The starting design was a 64-residue minibinder with two helices, and it had no reliably predicted position on its target, the autoproteolytic subunit of translesion error-prone DNA polymerase V from Spartinivicinus. All structures and binding changes described here were computed from modelled interfaces, with nothing measured.

Target sequence (possibly a single domain): MQVIQRYTAKQHASQVTVPLLSSHVAAGFPSPADDYVEADLNLHDFAVKHPAATFFVRAKGESMVEVGIQSGDILVVDRALTPQNGDVVIAALDGELTVKQLQLAKNKAWLIPRNPQFKPIEITEHFDCVIWGVVAHSLHSFR

Starting binder: SREAELKRIYRTNVRLYNAYLARIYELKADGSRDGLKEADETTQLYIAAGDIMLAAYLELKAMQ

Backbone model:
Amino acid sequence: MQVIQRYTAKQHASQVTVPLLSSHVAAGFPSPADDYVEADLNLHDFAVKHPAATFFVRAKGESMVEVGIQSGDILVVDRALTPQNGDVVIAALDGELTVKQLQLAKNKAWLIPRNPQFKPIEITEHFDCVIWGVVAHSLHSFR
Amino acid sequence: SREAELKRIYRTNVRLYNAYLARIYELKADGSRDGLKEADETTQLYIAAGDIMLAAYLELKAMQ
Repeated sequence: MQVIQRYTAKQHASQVTVPLLSSHVAAGFPSPADDYVEADLNLHDFAVKHPAATFFVRAKGESMVEVGIQSGDILVVDRALTPQNGDVVIAALDGELTVKQLQLAKNKAWLIPRNPQFKPIEITEHFDCVIWGVVAHSLHSFR
Repeated sequence: SREAELKRIYRTNVRLYNAYLARIYELKADGSRDGLKEADETTQLYIAAGDIMLAAYLELKAMQ
């Protein structure tokens, strides 16, 4: 999955909030009390925990569909997060930005595409690989 | 040349970035109060090296 656009997060985002509604059905009976405002939500504050270390990228391609990332999605990338096993990351491989899942096991690291049509990449000392940040969120637009 | 300078800056900061990340892993695995405090300080260096690395990368891509 390729990165085709990059955006920076604003440090002083708008303080606009909108209601976050919560609804669930207990014991199979719908109820008006199940539909209530849970909290006010500022989407920037929800998605951007470290504004100075966060940027956005637009993804292209299908190599990560198994983790719910589709071509055209906006990814929230946080560089203040320490990469861990299983994280979805933005990585530079030989100068090209890509989206992969990080696998860490015993002194080995792998970049895993989450689409069976694409092959895993082992990170070796010979390979010029840099993890730019952890993908904390994805935004999929239907229109 | 500017391209050669940017490549050197990029490579230098990639090495720093990776070294700081490895150090952060060690300090967090230690888990002591002093180790965690040093991990926070090292994280600032990690972010700074990443900013320089990213800026050099973007300028190099713009030359292509």

Each candidate was compared with the parent sequence, the best binder up to that point. The first, G35A in helix 2, ranked about the same. Alanine generally suits a helix better than glycine, but the binder still had no definite placement, and the substitution was set aside.

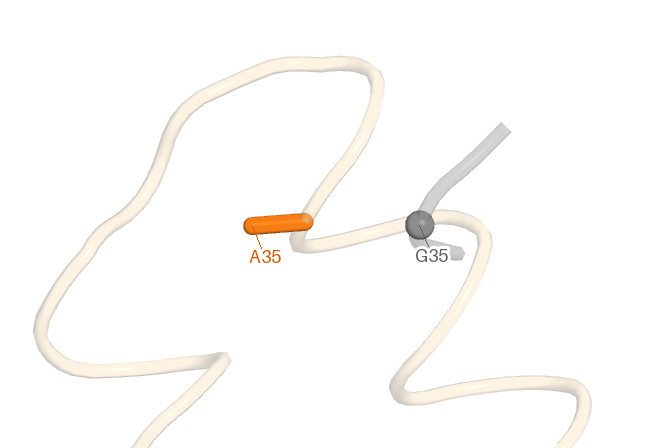
G35A, with no target residue near enough to draw; close-ups show the old side chain in gray, the new one in orange and target residues in blue. These views use one predicted model apiece and draw its polar contacts as dashes; only those that persist from model to model count as bonds in the text.

R33E, also in helix 2, was expected to make little difference. Reversing this charge left the binding mode unresolved, and the parent sequence stayed.

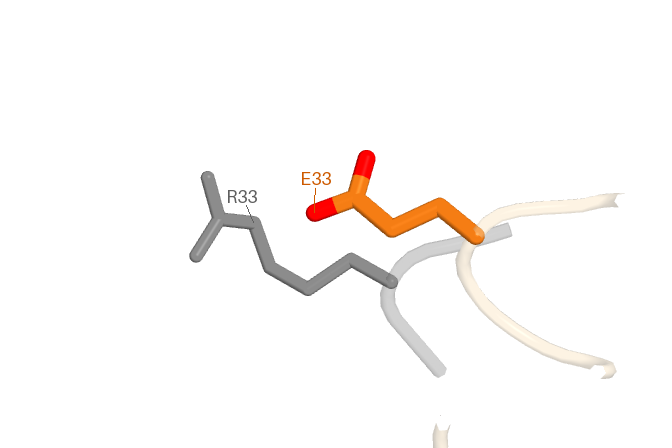
R33E, with no target residue close enough to show.

Y10K in helix 1 ranked worse and was dropped. It exchanged an aromatic ring for a flexible, positively charged side chain, but neither version docked reliably, so contacts could not explain the decline.

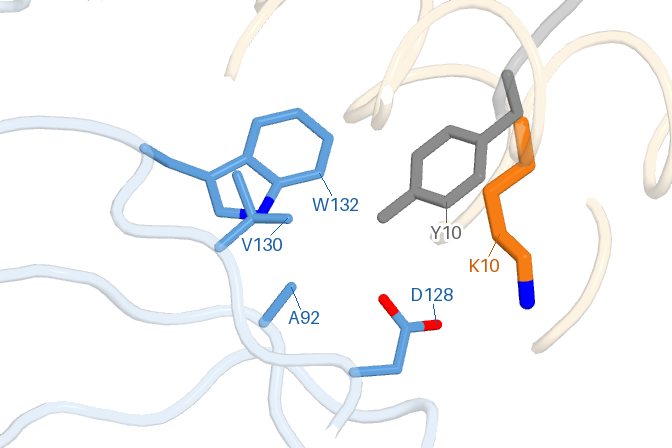
Y10K with target A92, D128, V130 and W132.

V14M left the ranking essentially unchanged. A longer, unbranched hydrophobic side chain on helix 1 did not settle the binder onto the target, and valine was retained.

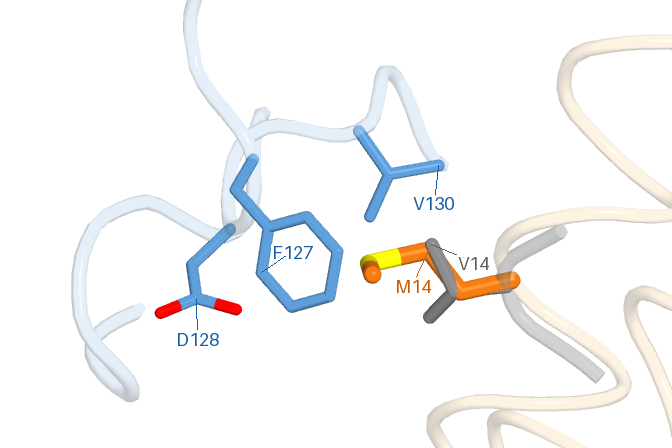
V14M with target F127, D128 and V130.

D30E in helix 1 was predicted to be roughly neutral and was not kept. It preserved the charge while adding a methylene group, and the placement remained uncertain.

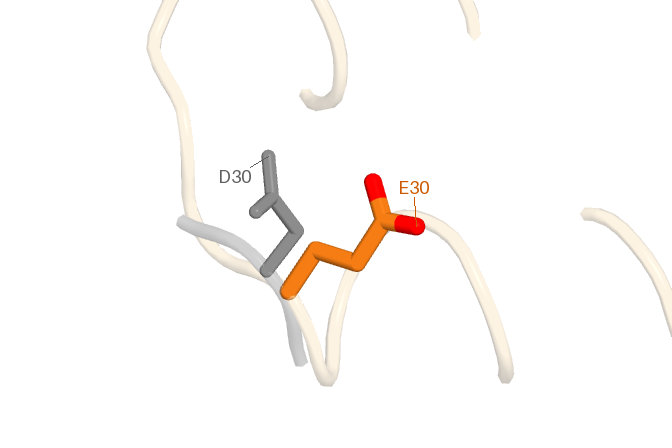
D30E, with no target residue within drawing range.

Y46W in helix 2 was predicted to stabilize the complex. The binder now took up a defined position, with W46 resting against the target loop residues L81, T82 and P83. The larger indole ring probably offered this loop more nonpolar surface than tyrosine had. This candidate became the parent sequence.

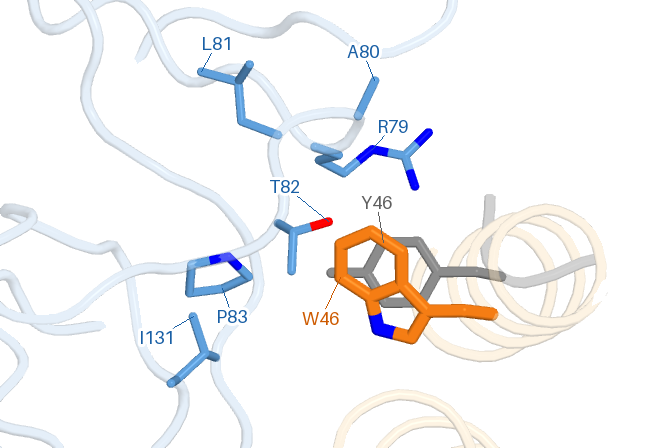
Y46W with target R79, A80, L81, T82, P83 and I131.

Y25W in helix 1 ranked far better. The tyrosine had donated a hydrogen bond to the backbone of target P83 and leaned on target L104. Tryptophan kept both interactions and also reached L102 and A109 on the target's strands. Covering more of this hydrophobic patch while preserving the polar contact likely explained the gain, although binder Y57 lost its contact with target L97. The substitution was carried forward alongside Y46W.

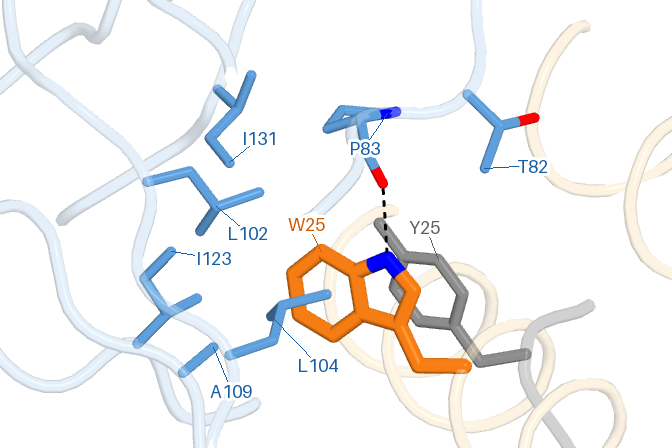
Y25W with target P83, L102, L104, A109 and neighbouring residues.

V14A/N18F/L58Q was predicted to destabilize the complex severely. In the parent sequence, V14 on helix 1 grazed target V130, N18 on the same helix hydrogen-bonded to the backbone of target T124 and C129, and L58 on helix 2 lay against target R6. The candidate could no longer be placed with confidence and was discarded. Phenylalanine cannot make asparagine's side-chain hydrogen bonds, which was one plausible cause, but the three effects could not be separated.

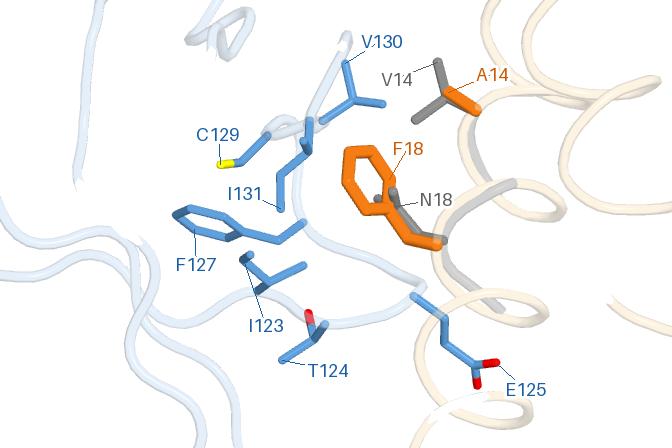
N18F and V14A laid onto the parent's pose, with target residues including T124, F127, C129 and V130.

W46F was expected to hurt binding. Where tryptophan had sat firmly against target L81, T82 and P83, phenylalanine only brushed R79, L81 and P83, and binder L58 came away from target R6. Both tyrosine and phenylalanine had now fallen short here, suggesting that a single ring was too small for the loop. W46 stayed.

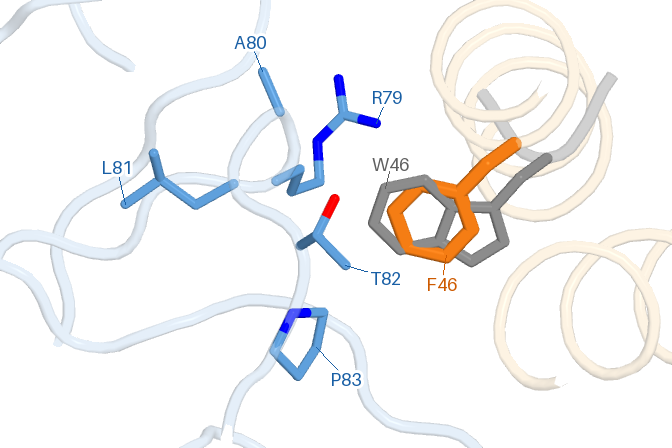
W46F with the target loop from R79 to P83.

W25R ranked far worse and was rejected. The parent's tryptophan had bonded to the backbone of target P83 and covered target L102, L104 and A109, whereas the arginine candidate had no dependable binding mode. Arginine can also donate hydrogen bonds, but its charged tip was probably a poor replacement for an aromatic face on this nonpolar patch.

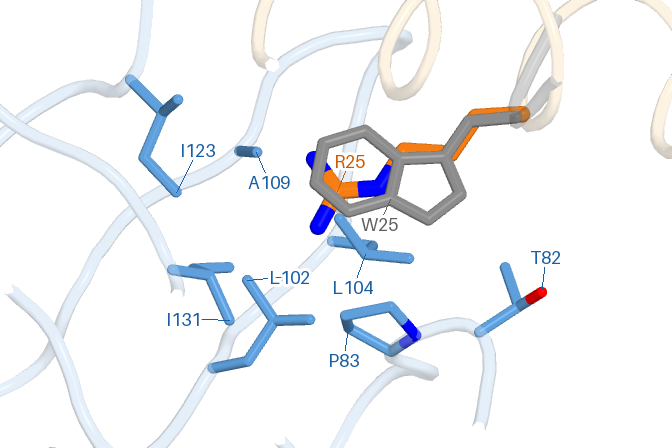
W25R laid onto the parent's pose, with target residues including P83, L102, L104 and A109.

Y57F in helix 2 ranked level with the parent sequence. Removing the hydroxyl cost the hydrogen bond to the backbone of target G95 and the packing there, while the ring stayed against target W132. Binder K61 picked up a bond to the same G95 backbone, perhaps compensating. The hydroxyl appeared dispensable, but the substitution was not adopted.

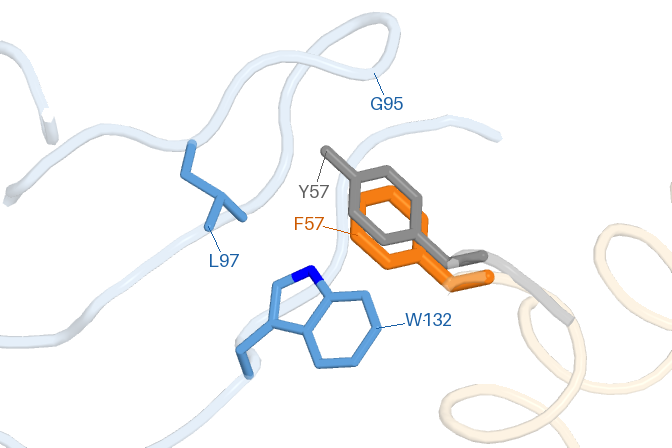
Y57F with target G95, L97 and W132.

Y17F/N18H/Y57W was expected to hurt binding considerably. On helix 1, F17 still lay against target V130 and I131 but lacked tyrosine's hydrogen bond to the I131 backbone. Binder H18 kept the bond to target C129, lost the one to T124 and gained packing against V130, as did binder V14. On helix 2, W57 added target L97 to its contacts with G95 and W132, but gave up the G95 hydrogen bond. The extra packing may have failed to offset the lost polar contacts, though no single substitution could be blamed. The parent sequence was retained.

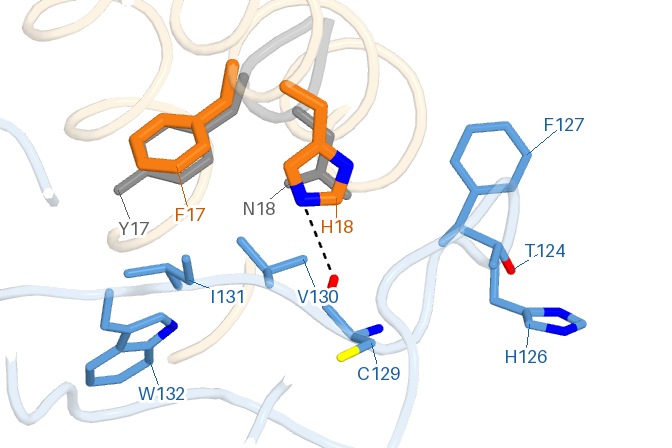
N18H and Y17F with target residues including T124, C129, V130, I131 and W132.

Y17M/G35A/Y57M was predicted to stabilize the complex greatly. M17 gave up tyrosine's packing and hydrogen bond at target I131 and lay against V130 and W132. M57 touched target G95 and L97, without the former G95 hydrogen bond or W132 contact. Elsewhere, binder V14 and N18 gained packing against target V130, and binder L21 against target I131. In exchange, binder W25, W46 and M53 lost contact with target L102, T82 and V130, respectively.

Flexible methionines may have let the helices settle against the target's strands more comfortably than rigid rings did. Binder position 35 made no lasting contact before or after, and G35A alone had been neutral, though in a binder with no defined placement. The credit therefore belonged to the set, and all three substitutions entered the parent sequence.

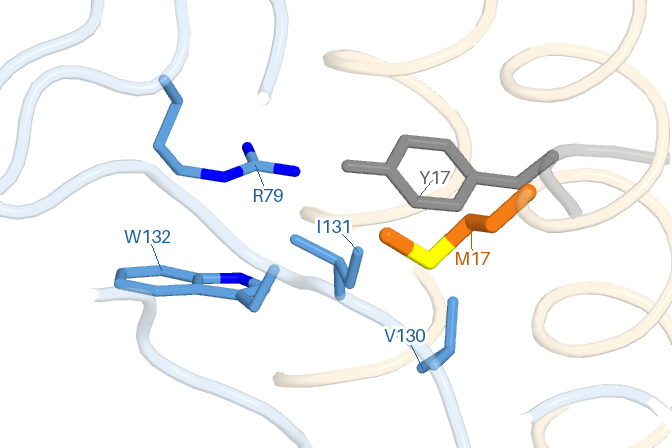
Y17M with target R79, V130, I131 and W132.

I47W in helix 2 ranked worse. Like isoleucine, tryptophan contacted target R79 and A80 and bonded to R79 through its own backbone. It added a hydrogen bond to the R79 backbone, and binder R15 gained contact with target F127. However, binder I24 and T43 lost their hold on target T82 and A80, respectively. The bulky ring may have disturbed the fit along this loop, and I47 was kept.

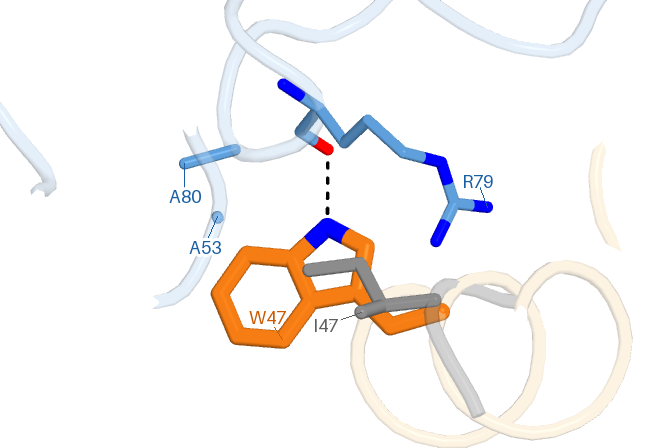
I47W with target A53, R79 and A80.

M17T/T43D/G50D was predicted to be strongly destabilizing and was not carried forward. The short T17 scarcely reached target V130, where methionine had covered both V130 and W132. On helix 2, D43 traded packing against target A80 for a hydrogen bond to T82. Binder G50 had only skimmed target R79 and W132, while D50 made a salt bridge and a backbone hydrogen bond with R79. Other packing was both gained and lost, and binder K28 lost its hydrogen bond to target T82. Reduced hydrophobic coverage and the cost of stripping water from two carboxylates may have outweighed the new polar contacts, but neither effect was isolated.

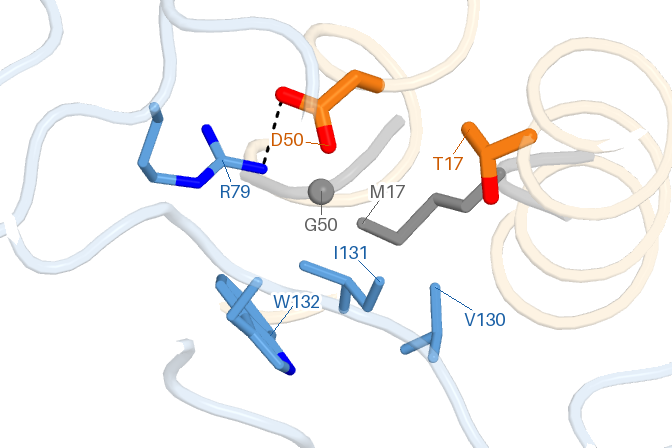
M17T and G50D with target R79, V130, I131 and W132.

I24L in helix 1 was expected neither to help nor to hurt appreciably. Leucine touched target T82 more lightly than isoleucine had, and the hydrogen bond from binder K28 to T82 disappeared, suggesting that these contacts contributed little. The parent sequence stayed as it was.

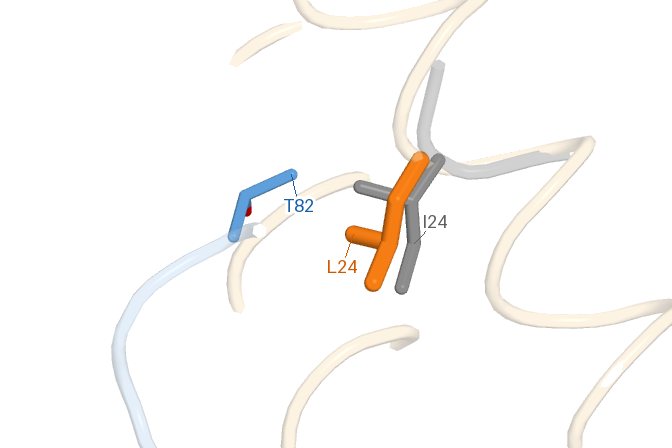
I24L with target T82.

The best design overall was Y17M/Y25W/G35A/Y46W/Y57M, which ranked far better than the start and had a confidently predicted interface.

Final binder: SREAELKRIYRTNVRLMNAYLARIWELKADGSRDALKEADETTQLWIAAGDIMLAAMLELKAMQ

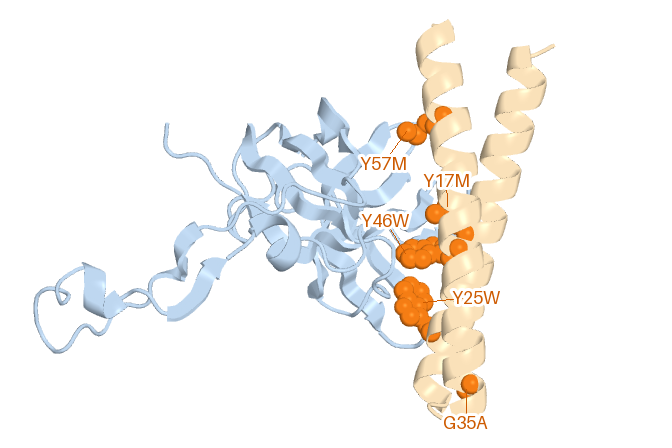
The whole final complex, with the target in pale blue, the binder in pale orange and side chains that differ from the start as orange spheres.

The predictions favored a largely hydrophobic binder face built around two tryptophans, the best-supported choices. W25 covered target L104, A109 and I131 while hydrogen-bonding to the P83 backbone, and W46 sat against target P83, I131 and W132. Flexible nonpolar side chains at binder positions 17 and 57 were favored as part of a combination, with M17 on target V130 and W132, and M57 on target G95 and L97. Binder V14, L21, I47, M53 and L54 extended this surface. Polar support came from binder N18 bonding to the target C129 backbone, and from two untested salt bridges, binder D51 with target R79 and binder K61 with target E96.

The predictions argued against a smaller ring at binder position 46, arginine at 25, tryptophan at 47 and, in the starting design, lysine at 10. They also disfavored the combinations that put a ring in place of N18, or that shortened M17 while adding aspartates at 43 and 50. Well-fitted nonpolar contact appeared to matter more for predicted binding than additional hydrogen bonds.